# Shaping a nanobody against a DUF4286 protein

The target is a DUF4286 family protein from Sphingobacteriaceae. Its binding site spans a sheet surface that includes I9, V90 and F92, the polar stretch E11, N12 and E13, and a loop from D46 to G51.

Target sequence: MILYNVTIILENEIQIEWLNWMQREQIPAIMGTDCFISSRLLKVVDSPNEGVTYCVQFISDSIQKLNEFKEKHEGLLNANTPIEFNNKVVIFPTVMEFIDNQ

Starting nanobody: QVQLVESGGGLVQAGGSLRLSCAASGYTDGIRVIGWFRQAPGKEREGVAAMFIGNGALLYADSVKGRFTISRDKGKNTVYLQMDSLKPEDTATYYCAAFVQYRTGKTRFQWGQGTQVTVSS

All structures and binding effects here are computed, not measured. Residues are numbered sequentially along each chain, without an antibody numbering scheme. Substitutions are always in the nanobody, and each design is compared with the baseline, the best design up to that point.

## CDR3 and the target's I9 to E13 stretch

What does F99L + K106S do? In CDR3, F99 rests against target I9, L10, E11 and G51, while K106 only grazes target N12.

Result: The modelled interface improves greatly, and both substitutions enter the baseline. L99 touches only target E11, and S106 hydrogen-bonds to target E13. A smaller residue at 99 may let the loop settle better, although the two effects are not separated.

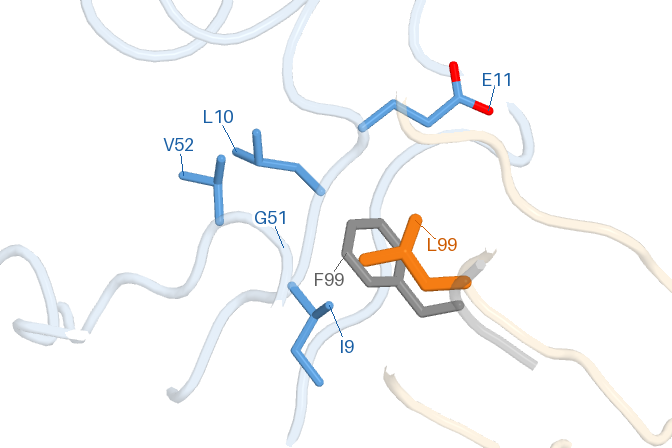
F99L beside target I9, L10, E11 and G51, with the old side chain gray, the new one orange and target residues blue. Only one of the repeated predictions is pictured each time, with dashes for its possible hydrogen bonds; the text goes by what most predictions agree on, which may be fewer bonds.

How does L99K + R108Y fare? L99 lies against target E11, and R108 forms salt bridges with target E11 and E13.

Result: Predicted binding is much weaker. K99 hydrogen-bonds to the target's L10 backbone and meets its G51. Y108 touches E11 without the salt bridges, and nanobody T107 loses a hydrogen bond to target N12. Either the added charge or the removed one could be responsible.

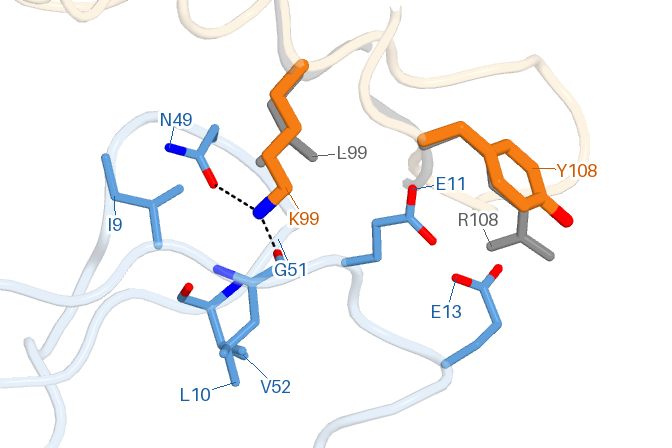
L99K + R108Y with target L10, E11, E13 and G51.

What happens with G54E + F109L? G54, in CDR2, skims target E50. F109, in CDR3, contacts target I9, L10, E11, K88 and V90, and its backbone hydrogen-bonds to E11.

Result: The modelled interface deteriorates. E54 reaches target P48. L109 keeps the backbone bond and touches target K88 and V89, but lets go of I9, L10 and V90. Leucine may be too small to bridge these strands.

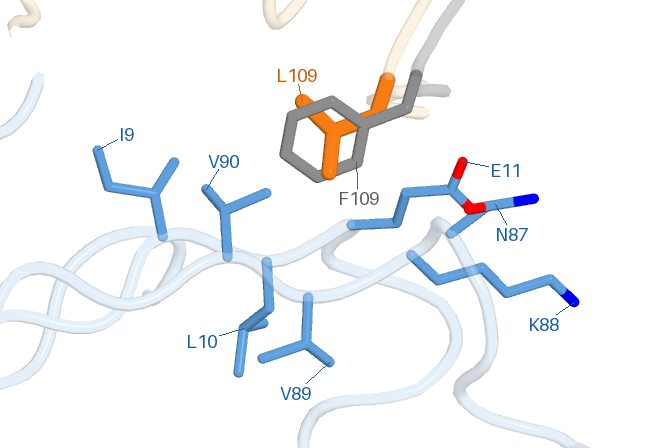
F109L among target I9, L10, E11, K88, V89 and V90.

And Q101E + S106K? Q101 brushes target P48, N49 and E50, while S106 hydrogen-bonds to target E13.

Result: Predicted binding is essentially unchanged, so the baseline stays. K106 makes a salt bridge with E13, and E101 remains peripheral. Since lysine returns at no net cost, F99L may have supplied most of the earlier gain.

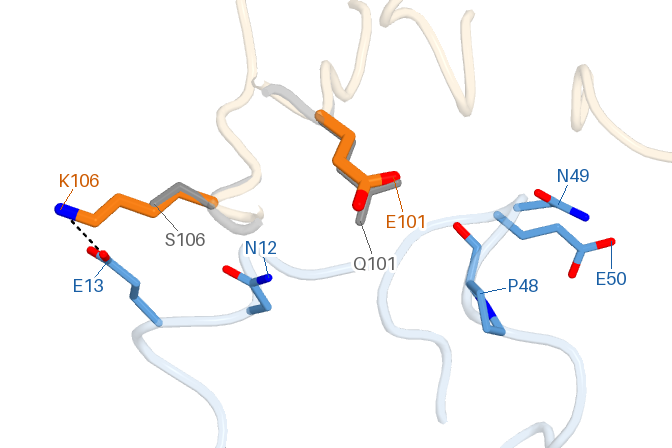
Q101E + S106K near target N12, E13, P48, N49 and E50.

## CDR2, the sheet and the flanking loop

What comes of L59V + G105Y? L59, in CDR2, covers target T7 and F92. G105, in CDR3, hydrogen-bonds through its backbone to target N12.

Result: This design is far inferior by the score. The shorter V59 keeps F92 but misses T7. Y105 loses the N12 bond, and nanobody T107 also loosens its hold on N12, suggesting that a bulky ring disturbs this turn.

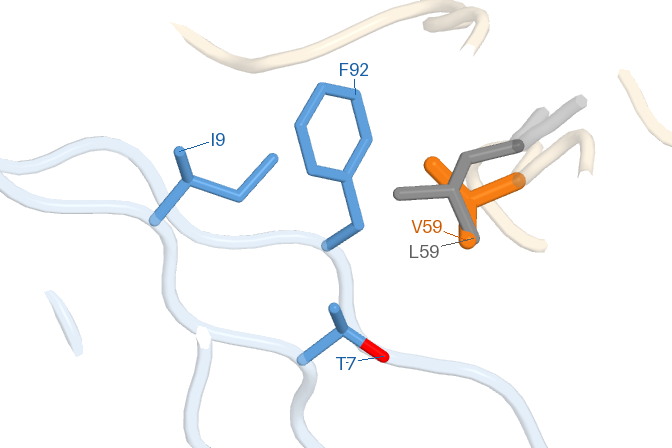
L59V over target T7, I9 and F92.

What is the effect of F52I + S106P? F52, in CDR2, leans on target I9, and S106 bonds to target E13.

Result: Predicted binding falls sharply. I52 finds no lasting contact, probably for lack of reach. P106 touches E13 but cannot donate a hydrogen bond, and nanobody G105 loses its bond to target N12. Both regions suffer, so the cause may be shared.

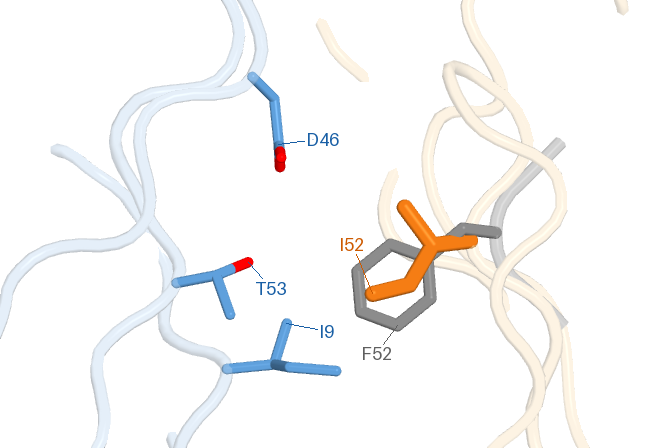
F52I near target I9, D46 and T53.

How does R32Q + G54V compare? R32, in CDR1, lies along target N49 and E50 and hydrogen-bonds to the N49 backbone. G54 sits at the fringe of E50.

Result: Predicted binding is reduced. Q32 bonds to the E50 backbone instead, and V54 meets target P48. The contacts do not explain the drop, though losing a positive charge beside an acidic loop, or glycine's flexibility, might.

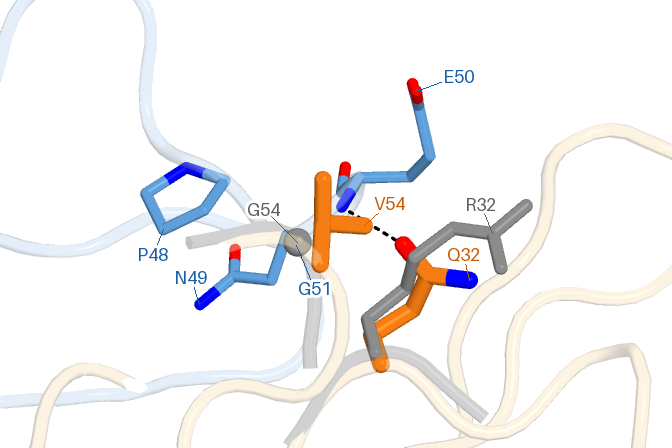
R32Q + G54V along target P48, N49, E50 and G51.

## CDR3 around target E11 and N12

What follows from Q101M + T107Q? Q101 lightly touches the target's P48 to E50 segment. T107 nestles against target N12 and makes backbone and side-chain hydrogen bonds with it.

Result: The modelled interface is about as good as before, and the baseline stands. M101 stays marginal. Q107 keeps its backbone bond to N12 and adds a bond to the target's P48 backbone, perhaps offsetting those it gives up.

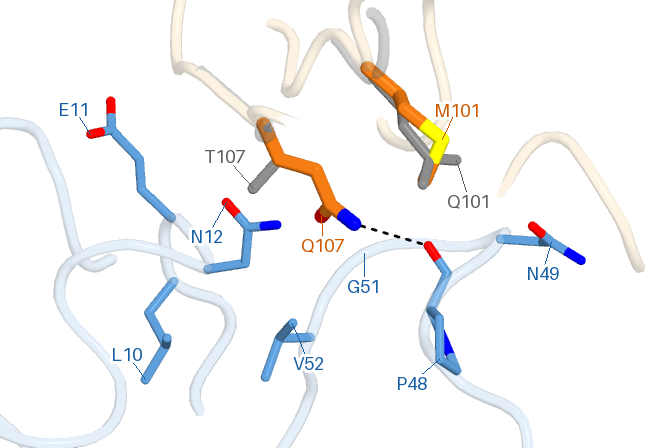
Q101M + T107Q with target N12, P48 and N49.

What if two glycines are replaced, in G54P + G105L? G54 borders target E50, and the G105 backbone bonds to target N12.

Result: Predicted binding is weaker. Both contacts survive, but nanobody S106 loses its bond to target E13. Glycine allows backbone angles that other residues resist, so strain in either loop is plausible.

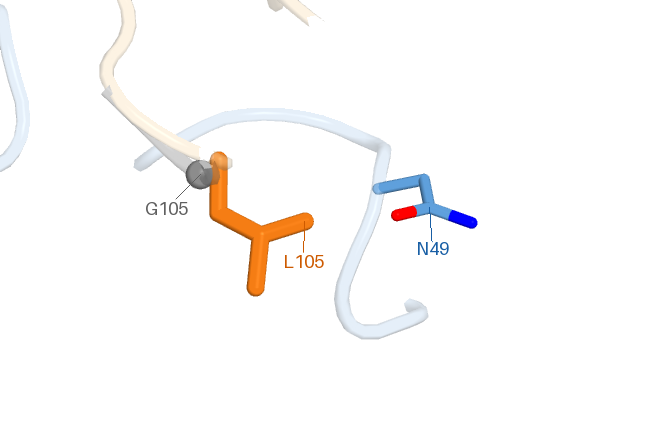
G105L with target N49.

Where does Q101S + R108Y lead? Q101 is at the edge of the target's P48 loop, and R108 pairs with target E11 and E13.

Result: Predicted binding holds about level, and neither substitution is kept. S101 has no stable contact, while Y108 rests on E11. The salt bridges therefore look dispensable here, which points to L99K as the likelier problem in L99K + R108Y.

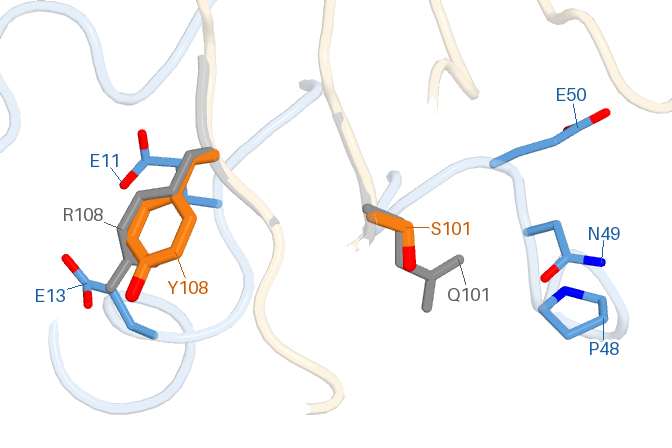
Q101S + R108Y near target E11, E13, P48, N49 and E50.

What about L99P + T107I? L99 contacts target E11, and T107 holds target N12.

Result: The modelled interface deteriorates badly. P99 shifts to target E50 and G51. I107 keeps one backbone bond to N12 but has no hydroxyl to offer. Nanobody F52 also leaves target I9, and although framework D62 gains a salt bridge with target K70, the pattern suggests a less favorable seating.

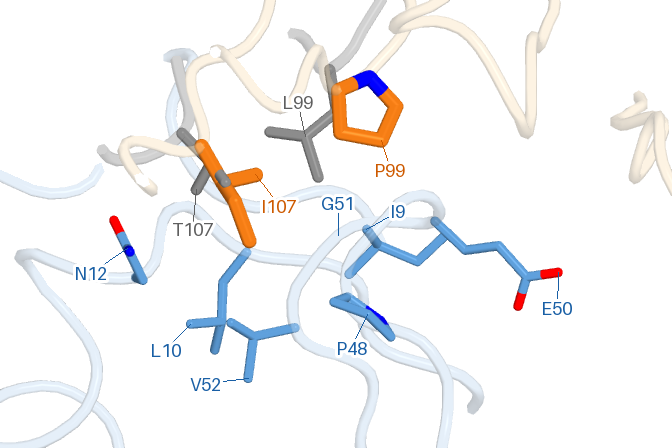
L99P + T107I among target I9, N12, E50 and G51.

How do the small side chains of L99A + G105S perform? L99 sits on target E11, while G105 bonds to target N12.

Result: Predicted binding is greatly reduced. A99 loses touch with the target, and S105 only skims N12. Nanobody S106 and T107 also lose bonds, to target E13 and N12 respectively. Alanine may leave a gap, or even serine may distort the turn.

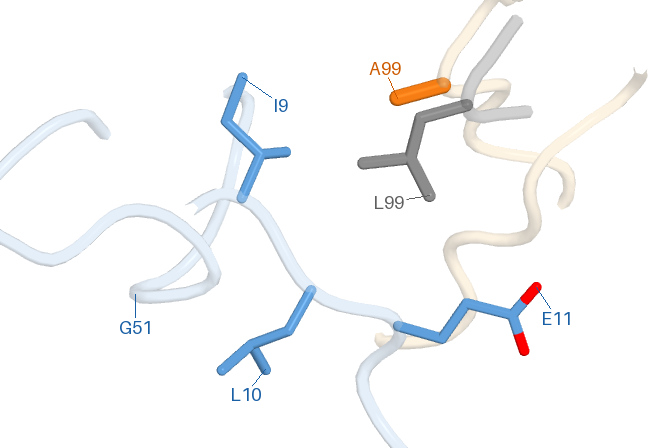
L99A beside target I9, L10, E11 and G51.

What does N55D + R108K change? N55, in CDR2, just reaches target E50, and R108 forms salt bridges with target E11 and E13.

Result: Predicted binding is improved, and this design becomes the baseline. K108 keeps both salt bridges and also lies against E11, which may explain the gain. D55 sits near the like-charged target D46, so its contacts show no obvious benefit, but neither substitution is tested alone.

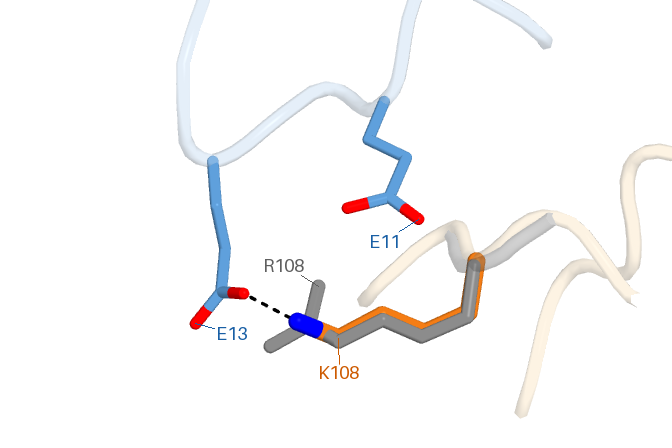
R108K facing target E11 and E13.

## The strands under nanobody positions 109 and 59

How does the interface respond to K108N + F109H? K108 pairs with target E11 and E13, and F109 spans the target's I9 and V90 strands.

Result: Predicted binding is far weaker, and no reliable bound arrangement emerges. Since position 108 has tolerated losing its charge, a polar histidine on this largely hydrophobic patch is the likelier cause.

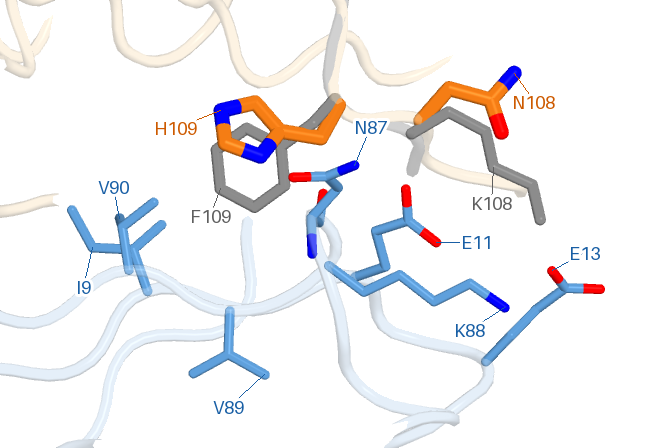
K108N + F109H laid onto the baseline's pose, with target I9, E11, E13, K88 and V90.

What do two isoleucines, L59I + F109I, bring? L59 covers target T7 and F92, while F109 touches target I9, L10, E11, K88 and V90.

Result: The design is inferior by the score. I59 preserves both contacts. I109 holds E11 and K88 and adds target V89 but, like leucine, abandons I9, L10 and V90. Hydrophobicity alone seems not to replace the ring.

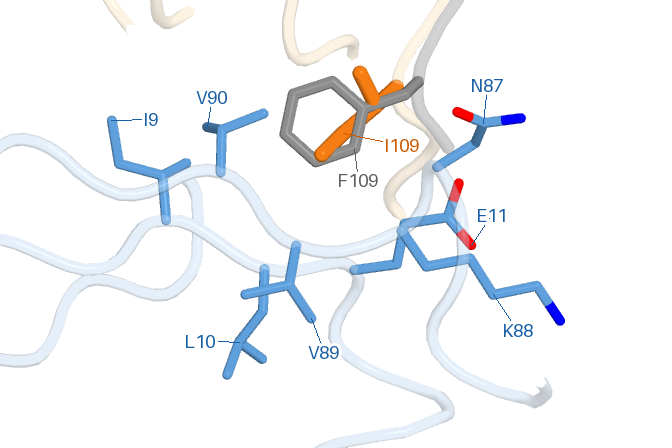
F109I among target I9, L10, E11, K88, V89 and V90.

What happens when phenylalanine and glycine trade places in G105F + F109G? G105 bonds to target N12, and F109 lies between target I9 and V90.

Result: The modelled interface deteriorates severely, leaving no trustworthy pose to inspect. Removing the ring at 109 presumably empties the hydrophobic patch, while adding one at 105 may disrupt the turn.

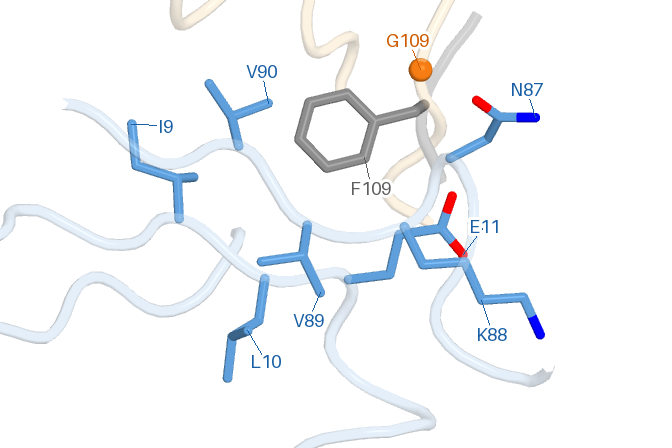
F109G with target I9, L10, E11, K88 and V90.

How does L59F + S106T do? L59 rests on target T7 and F92. In this baseline, S106 only brushes target N12 and E13.

Result: Predicted binding is reduced. T106 stays marginal, while F59 trades T7 for target P93. Framework D62 loses its bond to the target's V95 backbone and pairs with target K70, and nanobody L99 leaves target E11. The larger ring may nudge the nanobody along the sheet.

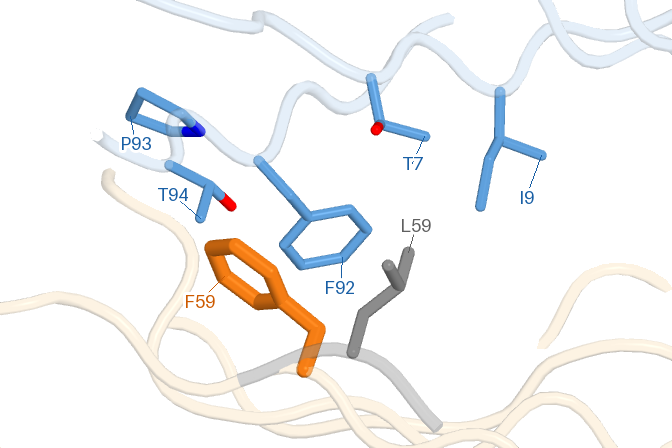
L59F over target T7, F92 and P93.

## The edges near target E50 and E13

What is the outcome of G54V + S106Y? G54 now has no persistent target contact, and S106 grazes target N12 and E13.

Result: Predicted binding is weaker, even though V54 gains contact with target E50 and Y106 with E13. The contacts leave this unexplained, but every design replacing G54 fares worse, hinting that CDR2 prefers glycine there.

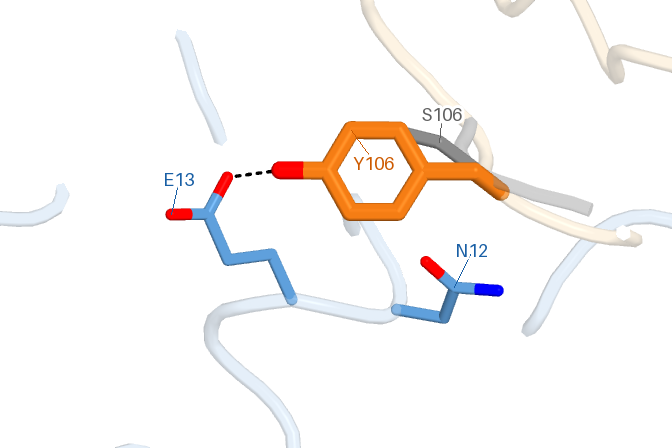
S106Y beside target N12 and E13.

## The whole interface

The best design carries N55D + F99L + K106S + R108K. Its modelled interface is confidently placed and far superior to the starting one.

Final nanobody: QVQLVESGGGLVQAGGSLRLSCAASGYTDGIRVIGWFRQAPGKEREGVAAMFIGDGALLYADSVKGRFTISRDKGKNTVYLQMDSLKPEDTATYYCAALVQYRTGSTKFQWGQGTQVTVSS

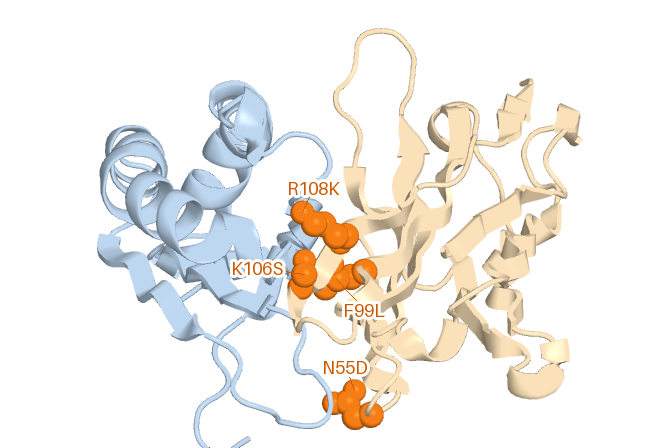
The final complex, with the target pale blue, the nanobody pale orange and the side chains that differ from the start as orange spheres.

## What this target wants

Because substitutions come in pairs, preferences at single positions remain inferences. The predictions favor hydrophobic cover for the sheet: nanobody F109 across target I9 and V90, F52 on target I9, and L59 on target T7 and F92. Framework F37 and W111 also cover target V90, though neither is varied.

Along target E11 to E13, they favor a medium-sized nonpolar leucine at nanobody position 99, glycine at 105, and a polar residue at 107, threonine or glutamine, holding N12. Lysine at 108 suits the two target glutamates, although tyrosine appears tolerated. Position 101 is permissive, and 106 seems to accept serine or lysine.

The predictions argue against giving up the rings at 52 and 109, replacing the glycines at 54 and 105, changing leucine at 59, or putting lysine, proline or alanine at 99.